# Shaping a nanobody against an addiction module antidote protein

A tryptophan set in a helix, with a broad ring for other side chains to rest against, is the landmark of our site. The target is an addiction module antidote protein from Alphaproteobacteria, and the binder is a nanobody.

Target sequence: MQSSELIHQLTDQPLVRDLSVEAAQAVLALRYCILCRRGERDPMPELERRWGNILAARRYRLVVEAIGHMWPEPFAVAPPCCPRVSFDEALLAAIVGAASRRDRVHFDWLTAEMLGSDAREMLFVALENFIRARAPRRV

Starting nanobody: QVQLQESGGGLVQPGGSLRLSCAASGSVLSLSIEGWYRQAPGKQRELVAAIIAGELTLYADSVKGRFTISRDNAKNTVYLQMNSLKPEDTAVYYCTATRYRARTPYWGQGTQVTVSS

Here is the predicted structure of the unmutated complex.
């Protein structure tokens, strides 16, 4: 089997509905942020609505900026209403999950081929800050 | 360099179970696209199951509900639990692993699974 056929099969299978709620929210928010950037619109009102928390929205935006600055290639997202998850979006979902579990080893496993140690540290910290801010204060 | 070592194949009766293992060694970081393919004689190689980023699973329709893919992160090992095996599951099963955004996967040598009475 040729590499392009393998990759094509994988990109057609993962669905947004198969992600955890937290991971799906992060993926869909990234799609929204990119749409806003193209249209020169402010994403913050919708980000605040998604998590009910302006601090979480601000921290999430820092995660998006960190990815945009540090990633070796443009981060590819699917169109906003697409039911499928791109490879980059699946990676975002997984690193959000790893950071939620405070699993630095798995985070490094996922990202070491793309990011140097300083960039990995910066991104992991940004993710932890977002996740901590996302938690509702009621508990 | 990555080496993939399959094990667990064999002969089993219809309705039986097998568990395939694929242990990865060498430069294993970022092998985030992992899976199992199978090839029956005279047929094209087909996807059986995949696990992306150690978490997101997908299955061919023909094996959904019967097969389960999983990963042991500490051992860098991917498993395929095959239950309720049918004669049409007979094939050589290959594990594969691909680095994020790489275009060339690594392949194991294959392990034979034969389901017959």
């Amino acid at each position: 089997m040729q590499s392009s056929e393998l990759i094509h099969q994988l990109t057609d299978q993962p669905l947004v509905r198969d992600l955890s709620v937290e991971a799906a929210q992060a993926v869909l928010a990234l799609r929204y942020c990119i749409l806003c950037r193209r249209g020169e619109r402010d994403p913050m009102p919708e980000l605040e609505r998604r998590w009910g928390n302006i601090l979480a929205a601000r921290r999430y935006r820092l995660v998006v900026e960190a990815i945009g600055h540090m990633w070796p290639e443009p981060f590819a997202v699917a169109p906003p209403c697409c039911p499928r998850v791109s490879f980059d979006e699946a990676l975002l979902a997984a690193i959000v999950g790893a950071a939620s579990r405070r699993d630095r080893v798995h985070f490094d496993w996922l990202t070491a081929e793309m990011l140097g140690s300083d960039a990995r540290e910066m991104l992991f910290v940004a993710l932890e800050n977002f996740i901590r801010a996302r938690a509702p204060r009621r508990v | 360099q990555v080496q993939l070592q399959e094990s667990g194949g064999g002969l089993v009766q219809p309705g039986g179970s097998l568990r395939l293992s694929c242990a990865a060694s060498g430069s294993v970081l970022s092998l985030s696209i992992e899976g199992w393919y199978r090839q029956a004689p005279g047929k094209q190689r087909e996807l059986v199951a995949a696990i992306i980023a150690g978490e997101l699973t997908l299955y061919a329709d023909s094996v959904k509900g019967r097969f389960t893919i999983s990963r042991d992160n500490a051992k860098n090992t991917v498993y395929l639990q095959m239950n309720s095996l049918k004669p049409e599951d007979t094939a050589v099963y290959y594990c594969t692993a691909t680095r994020y955004r790489a275009r060339t996967p690594y392949w194991g040598q294959g392990t034979q699974v034969t389901v017959s009475s």

All structures here are computed, and each gain or loss in binding is a model's judgment of the interface, not a measurement. Residues are numbered sequentially along each chain, not by an antibody scheme. Each mutant is built on and compared with the template, the best design so far. The first template is the starting nanobody, which has no reliable placement on the target.

## 1. Positions 32, 100 and 101

We change S to Y at position 32 in CDR1, with Y to H at position 100 and R to N at position 101 in CDR3. The old residues' contacts are unknown. The mutant comes out behind in the prediction. Its placement is also uncertain, so contacts cannot tell us why.

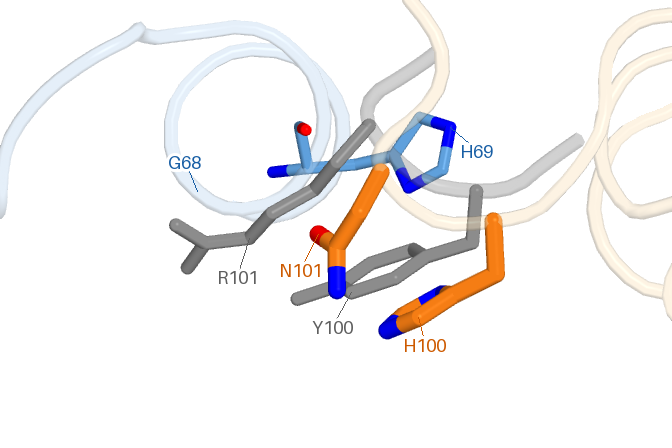
Y to H at position 100 and R to N at position 101, with the old binder laid onto the new pose, old side chains in gray, new ones in orange and target G68 and H69 in blue. The close-ups each come from a single predicted structure, whose polar contacts are dashed; only those that persist from model to model count as bonds in the text.

## 2. Positions 28, 30 and 104

CDR1 takes V to I at position 28 and S to G at position 30, while CDR3 takes T to N at position 104. This is a poorer predicted binder, again with no dependable structure to interpret.

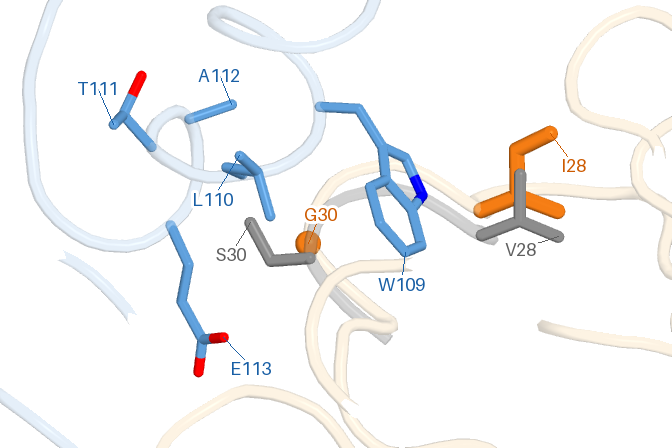
S to G at position 30 and V to I at position 28, with target residues W109 through E113.

## 3. Position 104

Now T to N at position 104 is tried alone. The change is predicted to diminish binding, and the placement remains unsettled. The starting nanobody is still the template.

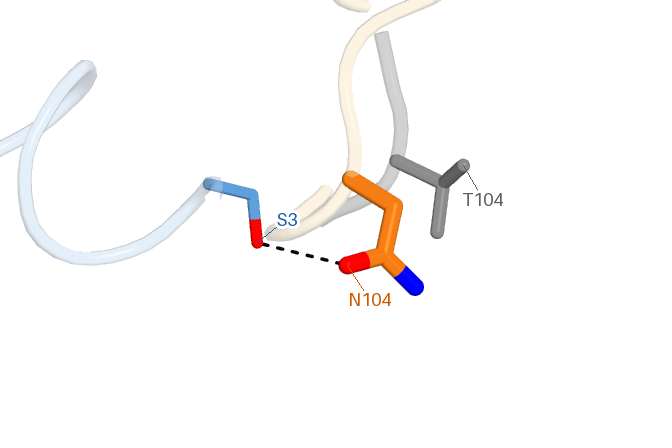
T to N at position 104, with target S3.

## 4. Positions 56, 58 and 104

Here T to N at position 104 joins two CDR2 changes, L to F at position 56 and L to N at position 58. The mutant comes out far ahead in the prediction and becomes the template.

We now have an interface to read. Binder F56 nestles against target P14, L19, A90 and A93, N58 grazes target Q9, and N104 hydrogen bonds to target S3. An aromatic ring on a nonpolar patch is a plausible anchor, but no single change can claim the gain.

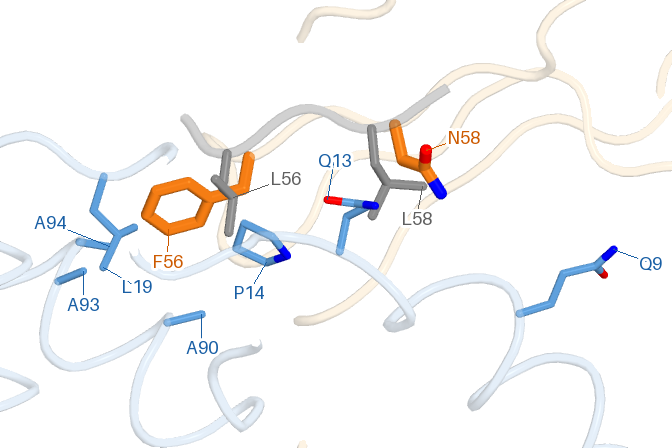
L to F at position 56 and L to N at position 58, with target Q9, P14, L19, A90 and A93.

## 5. Positions 29, 58 and 101

The changes are L to I at position 29, N to H at position 58 and R to I at position 101. In the template, L29 rests on target A112 and N58 brushes target Q9. R101 forms salt bridges with target E73 and D88 and a hydrogen bond to the backbone of target P74.

The combination is predicted to diminish binding sharply, and the binder loses its defined placement. Isoleucine cannot pair with acidic side chains, so removing the arginine is the leading suspect, though it is not tested alone.

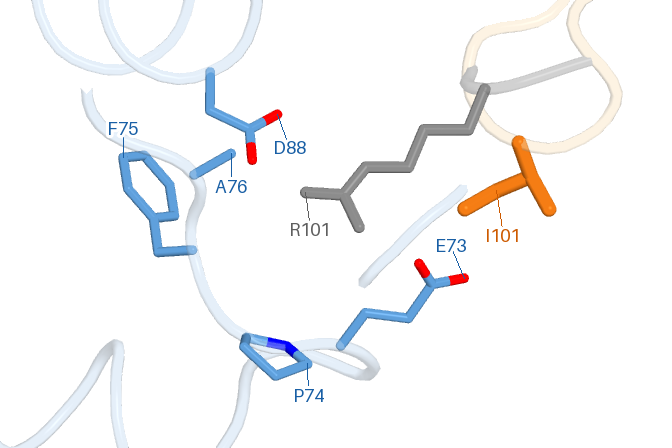
R to I at position 101, with the mutant laid onto the template's pose beside target E73, P74 and D88.

## 6. Positions 28 and 98

Next come V to I at position 28 and, in CDR3, T to F at position 98. V28 has no consistent partner, while T98 lies against target I7. The result is a better predicted binder, and both changes enter the template.

F98 spans target L6, I7 and L10, while I28 just reaches target E113. Fuller coverage of the hydrophobic face of the target's N-terminal helix may be the reason, although the gain belongs to the pair.

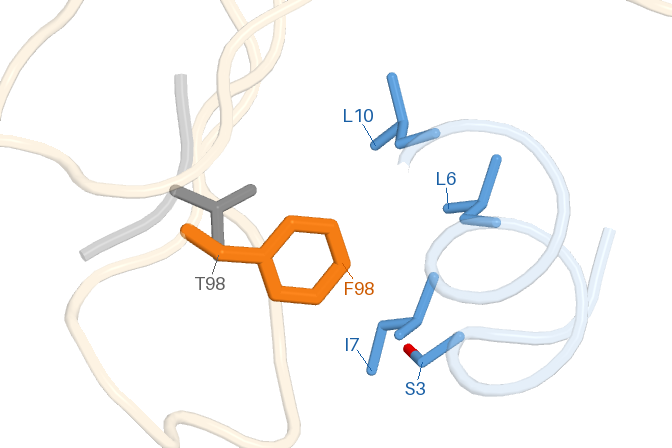
T to F at position 98, with target S3, L6, I7 and L10.

## 7. Positions 30 and 33

In CDR1 we change S to K at position 30 and I to W at position 33. S30 leans on the landmark tryptophan, target W109, and hydrogen bonds to its backbone. I33 contacts target L10, T11 and F87.

This mutant falls far behind in the prediction. K30 loses the hydrogen bond and only skims target W109, while W33 keeps target L10 and T11 but loses F87. Either side chain may be too large for its place.

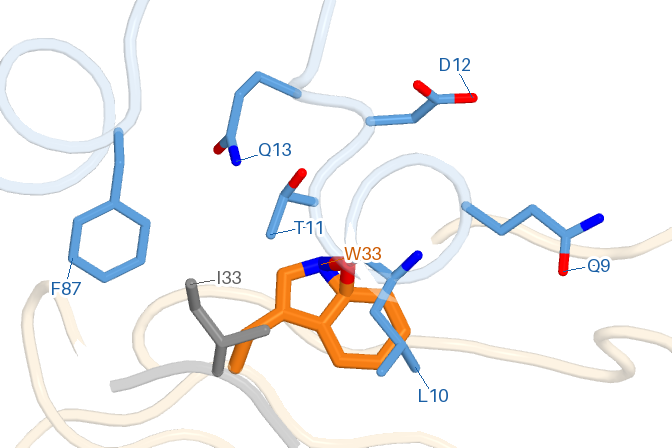
I to W at position 33, with target L10, T11 and F87.

## 8. Position 35

G to R at position 35 replaces a CDR1 glycine that lightly touches target L10. The mutant is a much poorer predicted binder.

R35 meets target H8 and forms a salt bridge with target D12, but the binder shifts. I33 leaves target L10 and T11, and S30 loses its hydrogen bond to target W109. Making room for arginine apparently costs more than the salt bridge returns.

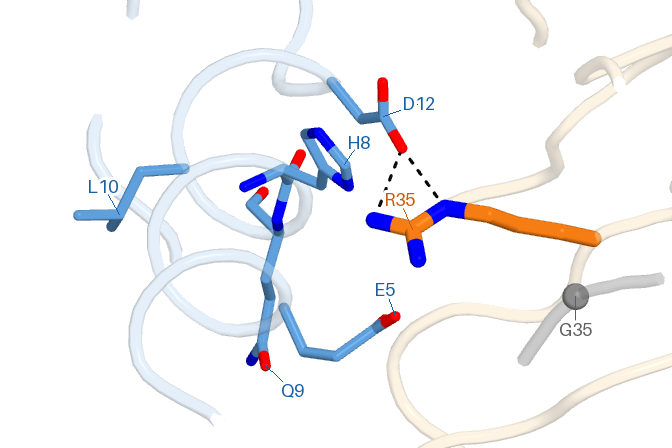
G to R at position 35, with target H8, L10 and D12.

## 9. Position 32

S to T at position 32 adds a methyl group to a CDR1 residue lying against target F87. The change is predicted to boost binding and is carried forward.

T32 touches both F87 and W109 of the target, and neighboring I33 gains target I7. Bridging two aromatic residues probably outweighs the losses, which include binder E55's hydrogen bond to target H106.

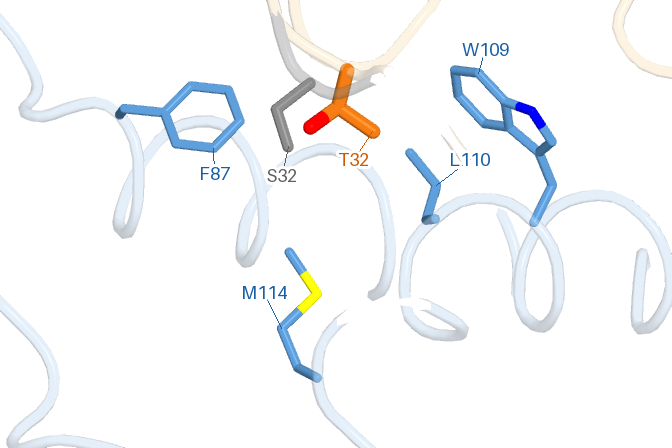
S to T at position 32, with target F87, W109, L110 and M114.

## 10. Position 56

We change F to V at position 56, where the ring covers target P14, L19, A90 and A93. In the prediction, valine comes out far behind.

It reaches only target P14 and A90, and the CDR1 contacts rearrange, with T32 losing target W109. Valine is hydrophobic but seems too short to fill this patch.

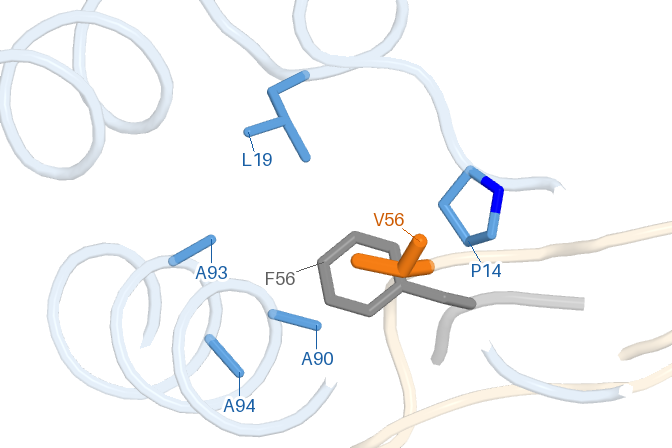
F to V at position 56, with target P14, L19, A90 and A93.

## 11. Positions 56 and 96

F to W at position 56, on that same patch, is paired with T to S at position 96, a CDR3 residue resting on target L10. Together they are predicted to diminish binding greatly.

W56 keeps the phenylalanine's partners and adds target A94, but S96 scarcely reaches target L10, and binder A50 loses that leucine. The larger ring may disturb the fit, or the missing methyl may loosen the hold on the helix. This mutant cannot separate the two.

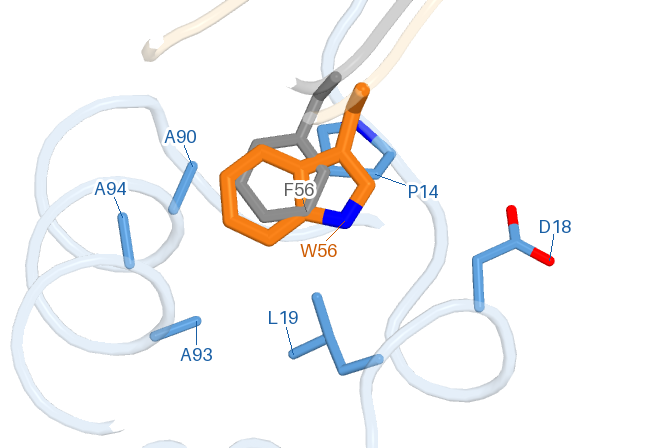
F to W at position 56, with target P14, L19, A90, A93 and A94.

## 12. Positions 98 and 103

CDR3 receives F to Y at position 98 and R to H at position 103. F98 covers target L6, I7 and L10, and R103 grazes target S3. We get a far poorer predicted binder.

Y98 loses target L6, and H103 has no lasting contact. A hydroxyl may suit this nonpolar surface badly, though losing the arginine could also matter.

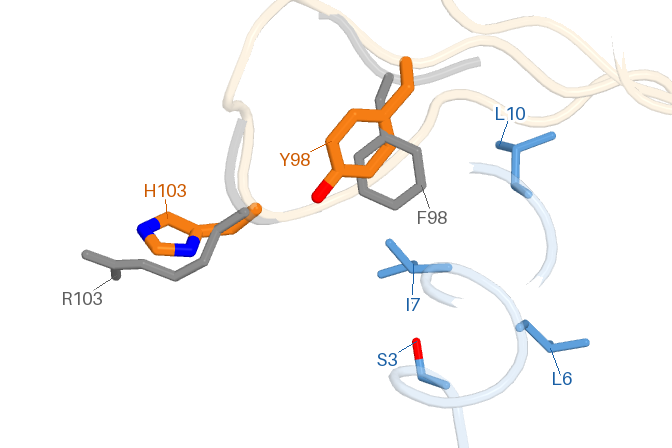
F to Y at position 98 and R to H at position 103, with target S3, L6, I7 and L10.

## 13. Positions 53, 54 and 105

This mutant combines A to V at position 53, G to M at position 54 and P to Q at position 105. In CDR2, A53 lightly touches a surface that includes target F87, L91 and W109, and G54 brushes the same tryptophan. In CDR3, P105 skims target S3 and L6.

The prediction puts it far behind. V53 presses on target F87, A90 and L91, M54 meets target W109 and L110, and Q105 grazes target S3 and I7. However, binder T32 loses both aromatic partners, which suggests that added bulk in CDR2 crowds out CDR1.

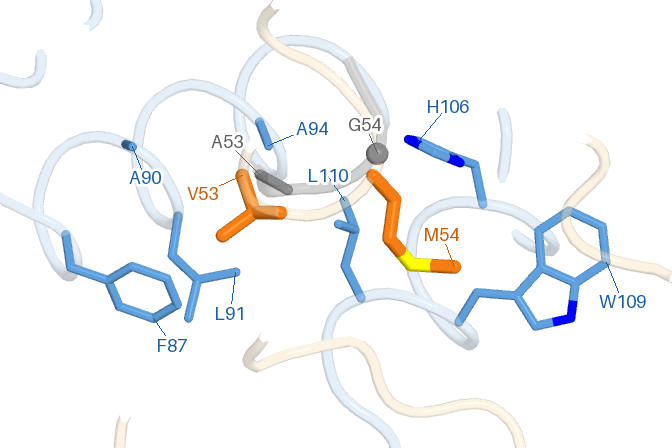
A to V at position 53 and G to M at position 54, with target F87, A90, L91, W109 and L110.

## 14. Position 31

L to I at position 31 alters a CDR1 residue in marginal contact with target W109. It is predicted to diminish binding steeply.

I31 makes the same faint contact, but I33 loses target I7, and Y100 loses its backbone hydrogen bond to target E113. The local contact explains little, though branching nearer the backbone may reshape the loop.

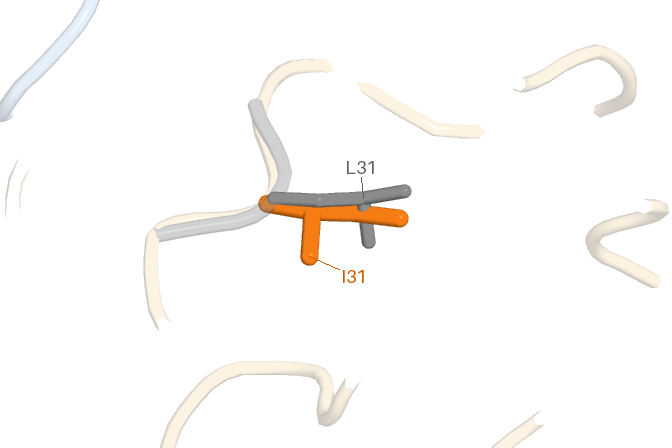
L to I at position 31, with no target residue close enough to be drawn.

## 15. Positions 33 and 56

We change I to F at position 33 and F to Q at position 56. I33 sits against target I7, L10, T11 and F87, and F56 against target P14, L19, A90 and A93.

The mutant is a much poorer predicted binder and cannot be placed reliably. Crowding at position 33 and a polar amide on the nonpolar patch are both plausible causes.

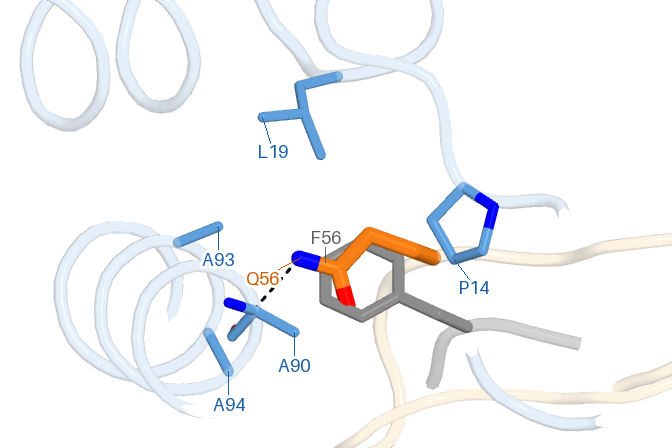
F to Q at position 56, with target P14, L19, A90 and A93.

## 16. Positions 30 and 100

S to M at position 30 accompanies Y to N at position 100. S30 hydrogen bonds to the backbone of target W109. Y100 lies among target W71, F87, D88, E113 and M114, hydrogen bonding to W71 and D88 and, through its backbone, to E113.

The pair comes out far behind in the prediction, with no trustworthy placement. Asparagine probably lacks the tyrosine's reach, and methionine lacks the serine's hydroxyl, so either could be responsible.

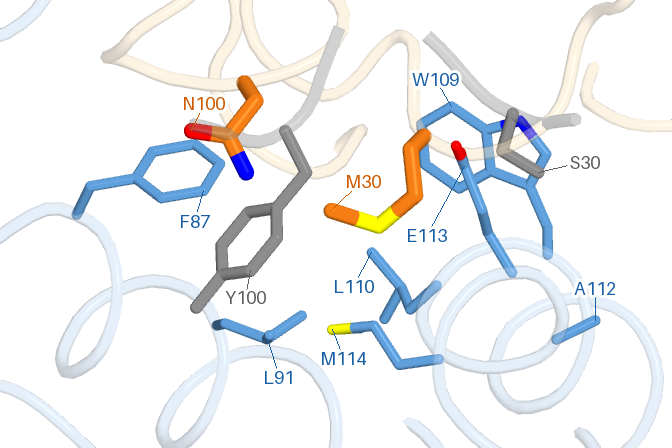
Y to N at position 100 and S to M at position 30, with target F87, W109, E113 and M114.

## What this target wants

The best design overall is mutant 9, a far better predicted binder than the start, with a confidently modelled interface. Its new residues are I28, T32, F56, N58, F98 and N104.

Final nanobody: QVQLQESGGGLVQPGGSLRLSCAASGSILSLTIEGWYRQAPGKQRELVAAIIAGEFTNYADSVKGRFTISRDNAKNTVYLQMNSLKPEDTAVYYCTAFRYRARNPYWGQGTQVTVSS

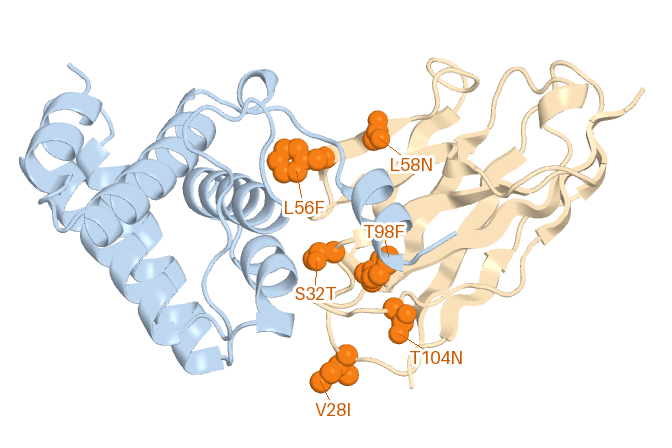
The whole final complex, with the target in pale blue, the binder in pale orange and side chains that differ from the start as orange spheres.

The predictions favor well-fitted hydrophobic side chains on two surfaces. Binder F56 covers the patch around target P14 and A90, while F98, I33, T96 and framework Y37 hold the target's N-terminal helix. Beside target W109 they favor small hydroxyl-bearing residues, with S30 bonding to its backbone and T32 bridging to target F87.

The target's acidic residues are met by CDR3 side chains present from the start. R99 pairs with target E113, R101 pairs with target E73 and D88, and Y100 supplies both a ring and hydrogen bonds.

The predictions argue directly against valine at binder position 56, arginine at 35 and isoleucine at 31. Less firmly, since those changes come in groups, they argue against extra bulk at 30, 33, 53 and 54, and against replacing F98, Y100 or R101. Above all, they favor new contacts that leave the hold on the target's N-terminal helix, F87 and W109 intact.